# Substitutions in an antibody Fv against a DUF951 protein

The target is a DUF951 domain-containing protein from Bacillota.

Target sequence: MKQEYTVGDIVETKKPHPCGSREWEITRTGADYKIKCQGCGRIVMLSYPDFIRRVKRITKKNGQA

Starting Fv, numbered sequentially along each chain: VH: QVQLVQSGAEVKKPGSSVKVSCKASGGSILDLVISWVRQAPGQGLEWMGWITPFFIDTNYAQKFQGRVIITADESSNTAYMELNSLKSEDTAVYYCAKLLYDEGGRGDYDLGNGLDIWGQGTMVTVSS VL: DIVLTQTPLSLPVSLGDQASISCRSSQSLLDPKLGETLHWYLQKPGQSPKLLIYKASNRASGVPDRFSGSGSGTDFTLKISRVEAEDLGVYFCSQSLINYPTTFGAGTKLELK

Co-folded model of the target and the binder:
Amino acid sequence: MKQEYTVGDIVETKKPHPCGSREWEITRTGADYKIKCQGCGRIVMLSYPDFIRRVKRITKKNGQA
Amino acid sequence: QVQLVQSGAEVKKPGSSVKVSCKASGGSILDLVISWVRQAPGQGLEWMGWITPFFIDTNYAQKFQGRVIITADESSNTAYMELNSLKSEDTAVYYCAKLLYDEGGRGDYDLGNGLDIWGQGTMVTVSS
Amino acid sequence: DIVLTQTPLSLPVSLGDQASISCRSSQSLLDPKLGETLHWYLQKPGQSPKLLIYKASNRASGVPDRFSGSGSGTDFTLKISRVEAEDLGVYFCSQSLINYPTTFGAGTKLELK
Repeated sequence: MKQEYTVGDIVETKKPHPCGSREWEITRTGADYKIKCQGCGRIVMLSYPDFIRRVKRITKKNGQA
Repeated sequence: QVQLVQSGAEVKKPGSSVKVSCKASGGSILDLVISWVRQAPGQGLEWMGWITPFFIDTNYAQKFQGRVIITADESSNTAYMELNSLKSEDTAVYYCAKLLYDEGGRGDYDLGNGLDIWGQGTMVTVSS
Repeated sequence: DIVLTQTPLSLPVSLGDQASISCRSSQSLLDPKLGETLHWYLQKPGQSPKLLIYKASNRASGVPDRFSGSGSGTDFTLKISRVEAEDLGVYFCSQSLINYPTTFGAGTKLELK
């Protein structure tokens, strides 16, 4: 089943950001994804293919408490 | 065994730009965190910034913000540092270096670590 | 920015001497999860810096056991138990505290008397 990524989802990446965190909030989807590091707040932009190659899994869906 | 090999020495005029390359071998650049550090003749070491190619994320020292552009290219396995609006005080040896990371190819790096592999350095001379 | 102050700036020695170099930080370099984010490098004439000690006390690969690092928080020391000719050069401390720009000490030149 194809994984659906939506704004507000928390994802784990295959490598940590330099701040040590592997968790990122998706803040924009589409042809380019913006993701916000949950450890330091840094926002990066990846093309959709690059995003897909970097993400390991969704750890928290948007709207989950 | 990652190695970093840099482009050759350059002589530049004030006001121009330089772009130094740093080619990785023995591993993918996507597994690295690359810093750029310079050393003016007879001076100490000055950190310029770093890139995490995996995230295409850069962080620049405040002194160089607006003049430096650090990039990486996955297909050529190469990082680059471009310094614009060169001045005579930019004459230095420019090094690329990678962050020490976990052994065994697990792909994790210890972000509080030092720089374990350095390129050979690139002399950039800015003279009028 | 975090300032690292090295002392002495020049350290004349005879071969076989013990040498000690100090690095003092303007603030604590301890990260709760990653440990002491202080490192030592040696730069020989005409060469790139080479990592000697990472995280205050861990020897990098291939570094002889005559090199040892110690200290915590703001005060750190590099010791060489018996100086050899290949140890001559400039020693730098450096910090990599998370969320701070990397900085270096001014260097300590280890040279023959």

All structures and binding outcomes here are computed, not measured.

## Step 1: Heavy-chain W50F + F55N + D108A

In CDR-H2, Trp50 rests on target Pro18, and Phe55 contacts target Thr13, Lys15, Pro16, His17 and Trp24. Asp108 in CDR-H3 forms a salt bridge with target Arg22. What happens when all three shrink?

Result: Computed binding goes down sharply, and the starting design remains the incumbent. The variant cannot be placed reliably on the target. Losing the Phe55 ring is a plausible cause, but the three effects cannot be separated.

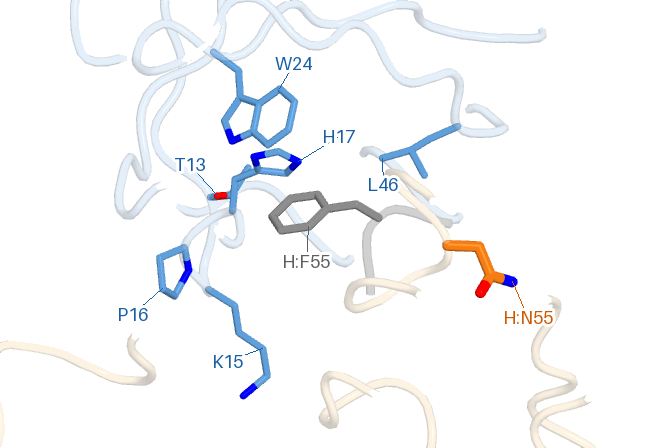
Heavy-chain F55N, overlaid on the earlier pose, with the old side chain gray, the new one orange and target residues including Pro16, His17 and Trp24 blue. Here and below, any dashes link polar atoms that lie close in one sampled model; the description keeps to bonds found in a majority of the models.

## Step 2: Light-chain N99Q

Asn99 in CDR-L3 makes no lasting contact with the target. Does lengthening this amide matter?

Result: Predicted binding is essentially unchanged, and the incumbent stays. Gln99 makes no lasting contact either, which probably explains the indifference.

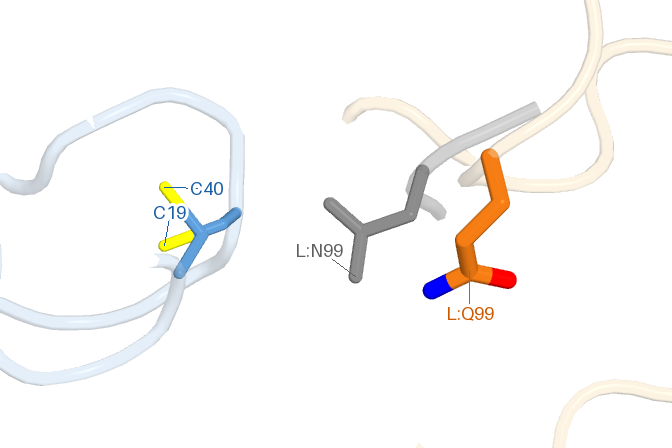
Light-chain N99Q with target Cys19 and Cys40.

## Step 3: Heavy-chain D110Y

Asp110 in CDR-H3 has no consistent partner on the target. What does an aromatic ring do here?

Result: The substitution is predicted to stabilize the complex and is carried forward. Tyr110 lies against target Pro18, whose backbone now hydrogen-bonds to that of heavy-chain Leu111. Heavy-chain Trp50 leaves Pro18, and Phe55 trades target Lys15 for Val44. Aromatic rings pair well with proline, which may account for the gain.

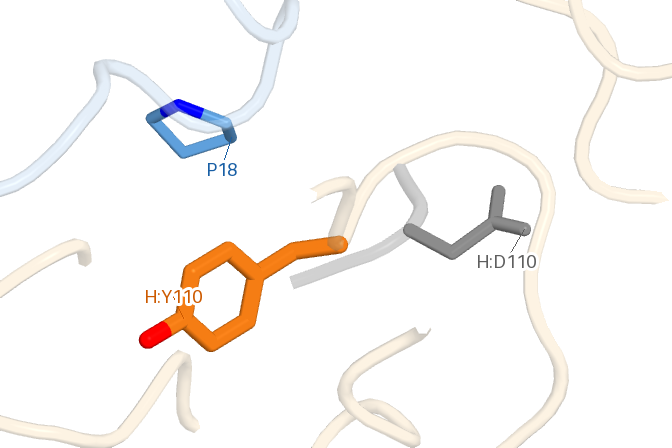
Heavy-chain D110Y beside target Pro18, with the old binder overlaid on the new pose.

## Step 4: Heavy-chain F54Y + D57E + L111Y

In CDR-H2, Phe54 contacts target Lys15 and Arg54, while Asp57 hydrogen-bonds to target His17, pairs with Arg42 and touches Val44. Leu111 in CDR-H3 meets target Pro18 and Cys19. How do three larger side chains fare?

Result: The variant comes out ahead in the prediction and becomes the incumbent. Tyr54 keeps the same partners, Glu57 adds packing against target His17, and Tyr111 exchanges target Cys19 for His17. Heavy-chain Asn59 also reaches target Arg42. Closer enclosure of His17 may help, though no single substitution can be credited.

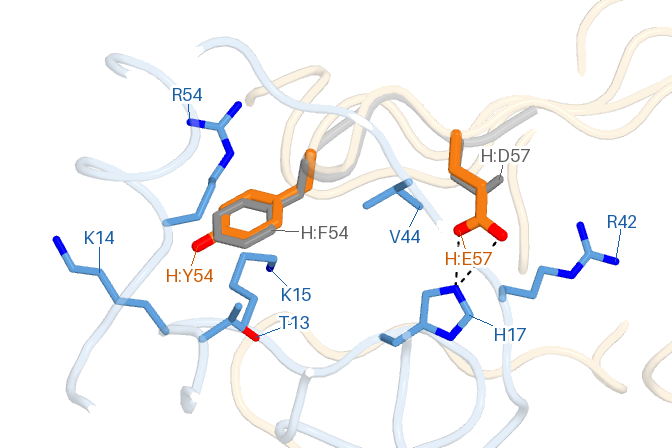
Heavy-chain D57E + F54Y among target residues including Lys15, His17, Arg42 and Arg54.

## Step 5: Heavy-chain F55D

Phe55 now sits among target Thr13, Pro16, His17, Pro18, Trp24 and Val44. Can aspartate take its place?

Result: The substitution is predicted to destabilize the complex severely and is dropped. No reliable bound arrangement emerges. This largely nonpolar patch probably offers a carboxylate little in return for shedding its water.

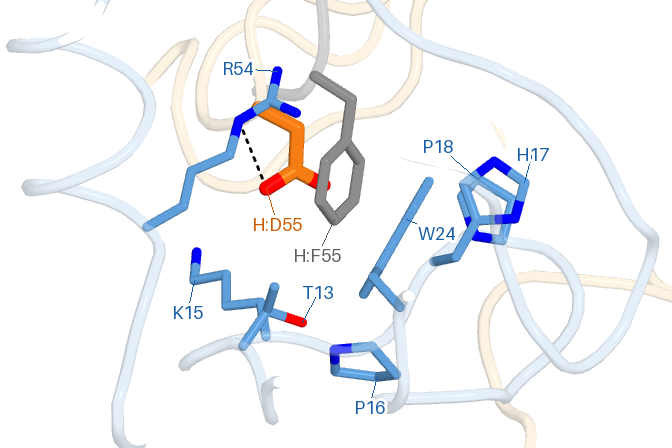
Heavy-chain F55D with target residues including Thr13, Pro16, His17 and Trp24.

## Step 6: Heavy-chain F55I + Y110T + Y111E

Phe55 fills that same patch, Tyr110 now lies against target Gly20, and Tyr111 covers target His17 and Pro18. What follows from replacing all three rings?

Result: The variant is predicted to bind far more weakly, so the incumbent stands. Ile55 retains only target His17 and Trp24, Thr110 just grazes target Pro18, and Glu111 holds Pro18 but loses His17. Light-chain Ile98 parts from target Cys19. The combined loss of packing seems to outweigh new hydrogen bonds from heavy-chain Tyr54 to the target backbone.

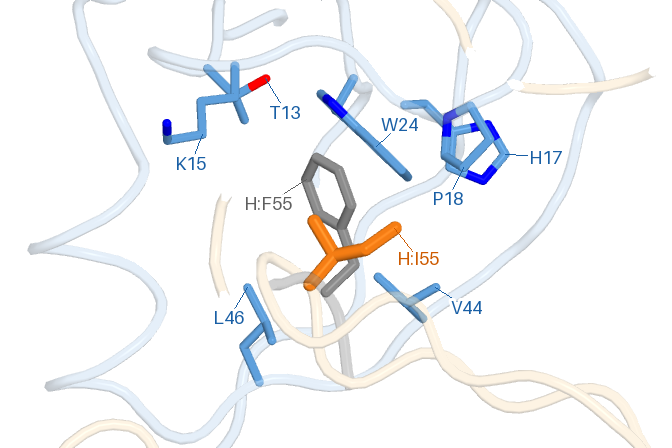
Heavy-chain F55I with target residues including His17, Trp24 and Val44.

## Step 7: Heavy-chain Y111R

Tyr111 contacts target His17 and Pro18 and shares a backbone hydrogen bond with the latter. How does arginine compare?

Result: Computed binding goes down, and Tyr111 stays. Arg111 keeps both interactions with Pro18 but loses His17. Heavy-chain Asn59 and light-chain Ile98 also lose their target contacts. A flexible cation likely covers this surface less well than a ring, especially near positively charged target Arg42.

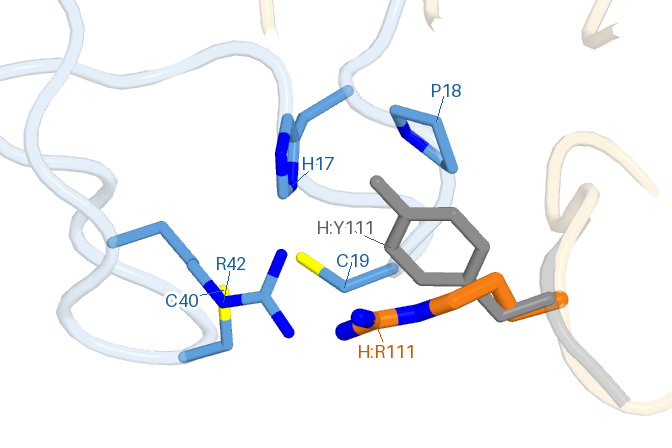
Heavy-chain Y111R with target residues including His17, Pro18 and Arg42.

## Step 8: Heavy-chain Y54A

Tyr54 lies against target Lys15 and Arg54, and its backbone hydrogen-bonds to that arginine. What if only a methyl group remains?

Result: The variant comes out behind in the prediction and is set aside. Ala54 preserves the hydrogen bond and the Lys15 contact but no longer packs against the arginine, which heavy-chain Ile56 now touches. Among several contact shifts, losing a ring against that arginine is the likeliest cost.

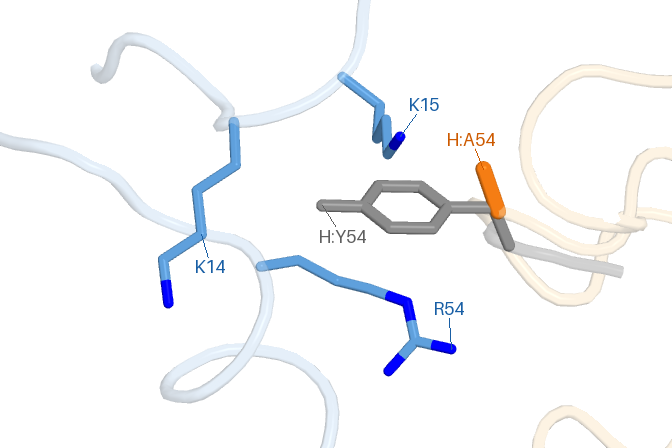
Heavy-chain Y54A with target Lys14, Lys15 and Arg54.

## Step 9: Heavy-chain I56F

Ile56 in CDR-H2 touches Leu46 on a target strand. How does a larger, flatter hydrophobic group fare?

Result: This design is predicted to bind more tightly and becomes the incumbent. Phe56 keeps Leu46 and extends to Asp50 on a target helix. The added surface plausibly outweighs the loss of packing between heavy-chain Asn59 and target Arg42.

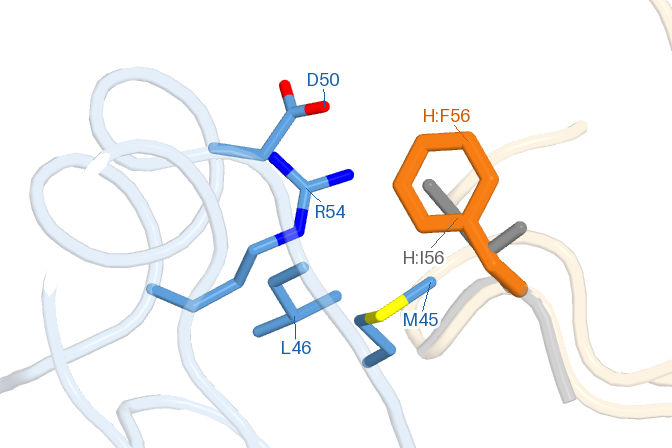
Heavy-chain I56F with target Met45, Leu46, Asp50 and Arg54.

## Step 10: Heavy-chain Y54E

The partners of Tyr54, target Lys15 and Arg54, are both positively charged. What does a negative side chain do beside them?

Result: Computed binding falls steeply, and the incumbent is kept. Yet Glu54 forms salt bridges with both residues and retains the backbone hydrogen bond, so the contacts do not explain the drop. Perhaps these ion pairs cannot repay the costs of desolvation and a lost ring.

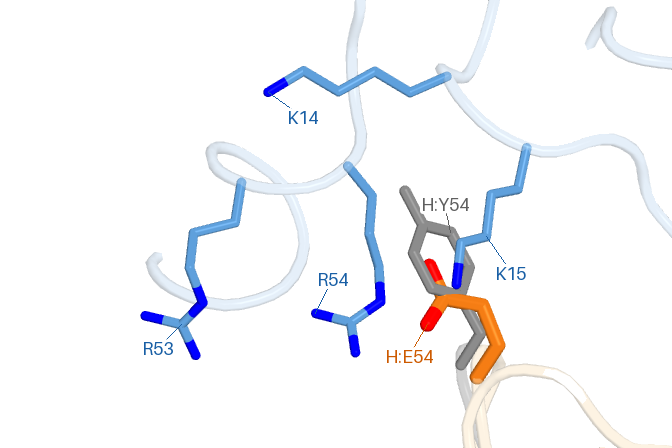
Heavy-chain Y54E with target Lys14, Lys15, Arg53 and Arg54.

## Step 11: Heavy-chain V33Y

Val33 in CDR-H1 only brushes target Pro18. What comes of giving it tyrosine's reach?

Result: The substitution is predicted to destabilize the complex and is not adopted. Tyr33 does settle against Pro18, so the contacts offer no clear cause. It may crowd a proline already covered by heavy-chain Thr52 and Tyr111.

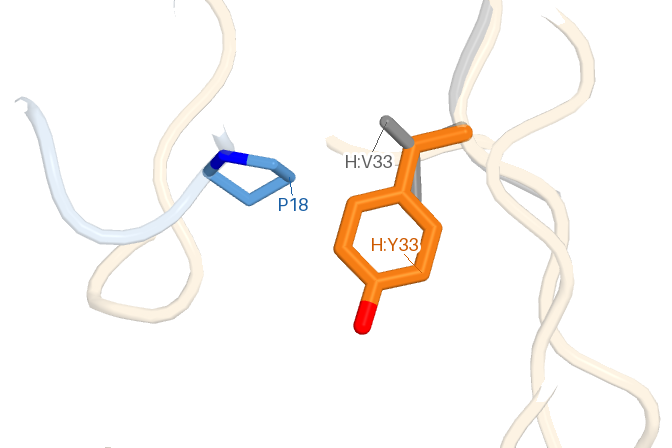
Heavy-chain V33Y beside target Pro18.

## Step 12: Heavy-chain P53S

Pro53 in CDR-H2 makes only glancing contact with target Arg54. Does serine change anything?

Result: Weaker binding is predicted, so Pro53 remains. Ser53 makes the same marginal contact, and heavy-chain Trp50 regains target Pro18. Neither explains the loss, but proline's rigidity may help position the three aromatic residues that follow it.

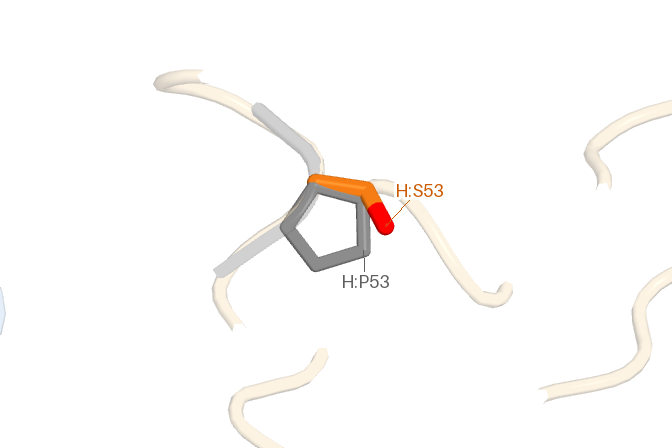
Heavy-chain P53S, with no target residue near enough to draw.

## Step 13: Heavy-chain Y54L

The Tyr54 ring rests against target Lys15 and Arg54. Can an aliphatic side chain serve instead?

Result: The variant finishes far behind in the prediction and is discarded. Leu54 keeps the same partners, while in CDR-H3 Tyr109 replaces Tyr110 against target Gly20. The contacts leave so large a loss unexplained. Taken with alanine and glutamate, it suggests a preference for a flat ring. Bulk alone seems insufficient, since alanine costs less.

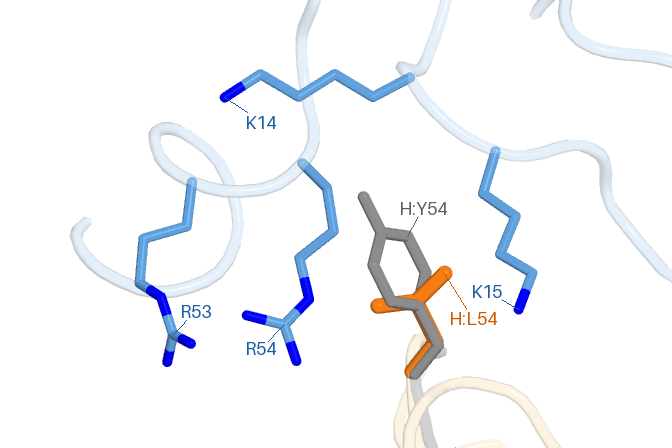
Heavy-chain Y54L with target Lys14, Lys15, Arg53 and Arg54.

## Step 14: Heavy-chain D31V + N59G + Y109F

Asp31 in CDR-H1 forms a salt bridge with target Lys15. Asn59 in CDR-H2 skims target Arg42, and Tyr109 skims the target loop from Lys15 to Pro18. What happens without their polar groups?

Result: Computed binding goes down by a wide margin, leaving the incumbent in place. Val31 touches Lys15 without the salt bridge, Gly59 has no stable contact, and Phe109 meets target Cys19 and Gly20 as heavy-chain Tyr110 shifts to Pro18. Lost polar bonding, glycine's flexibility or the CDR-H3 rearrangement could each contribute.

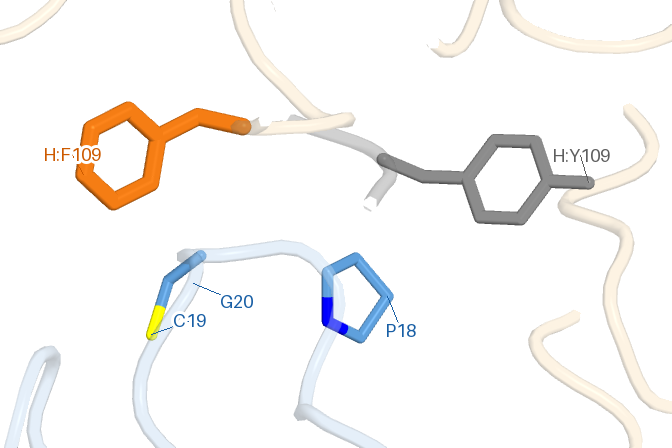
Heavy-chain Y109F with target Pro18, Cys19 and Gly20, the old binder overlaid on the new pose.

## Step 15: Heavy-chain D31N

Asp31 both touches target Lys15 and pairs with its charge. How does a neutral amide of similar shape compare?

Result: The two designs come out about level in the prediction, and Asp31 is retained. Asn31 hydrogen-bonds to Lys15, suggesting that a neutral polar partner can suffice.

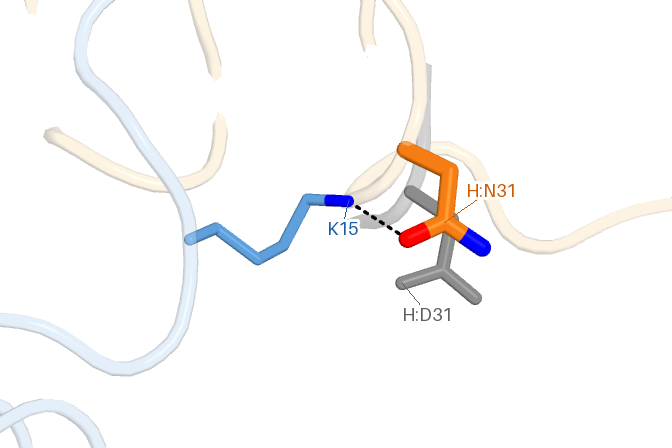
Heavy-chain D31N beside target Lys15.

## The final design and what the target favors

The best design is the incumbent from step 9, carrying heavy-chain F54Y + I56F + D57E + D110Y + L111Y. It is predicted to bind far more tightly than the starting Fv, with moderate confidence in the modelled interface.

Final sequence: VH: QVQLVQSGAEVKKPGSSVKVSCKASGGSILDLVISWVRQAPGQGLEWMGWITPYFFETNYAQKFQGRVIITADESSNTAYMELNSLKSEDTAVYYCAKLLYDEGGRGDYYYGNGLDIWGQGTMVTVSS VL: DIVLTQTPLSLPVSLGDQASISCRSSQSLLDPKLGETLHWYLQKPGQSPKLLIYKASNRASGVPDRFSGSGSGTDFTLKISRVEAEDLGVYFCSQSLINYPTTFGAGTKLELK

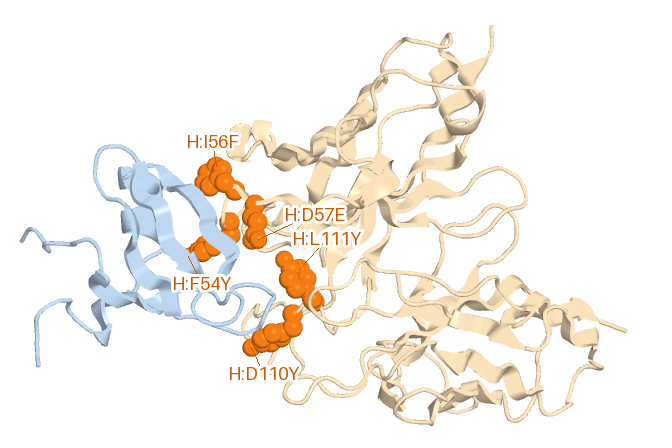
The final complex, with the target pale blue, the binder pale orange and side chains that differ from the start as orange spheres.

The predictions favor an aromatic run in heavy-chain CDR-H2, preceded by Pro53. Tyr54 meets target Lys15 and Arg54, Phe55 fills the patch around target Pro16, His17 and Trp24, and Phe56 spans target Leu46 and Asp50. In CDR-H3, they favor tyrosines at 110 and 111, covering the target loop from His17 to Gly20.

Around these rings, heavy-chain Asp31, Glu57, Glu74 and Asp108 pair with target Lys15, Arg42, Arg53 and Arg22, respectively. Only position 31 is tested alone, and there a hydrogen-bonding amide does about as well.

The predictions argue against replacing the rings at heavy-chain 54, 55 and 111 with charged groups, using alanine or leucine at 54, exchanging Pro53 for serine, or enlarging Val33 to tyrosine. Even on this basic surface, they favor keeping a well-placed ring over trading it for new salt bridges.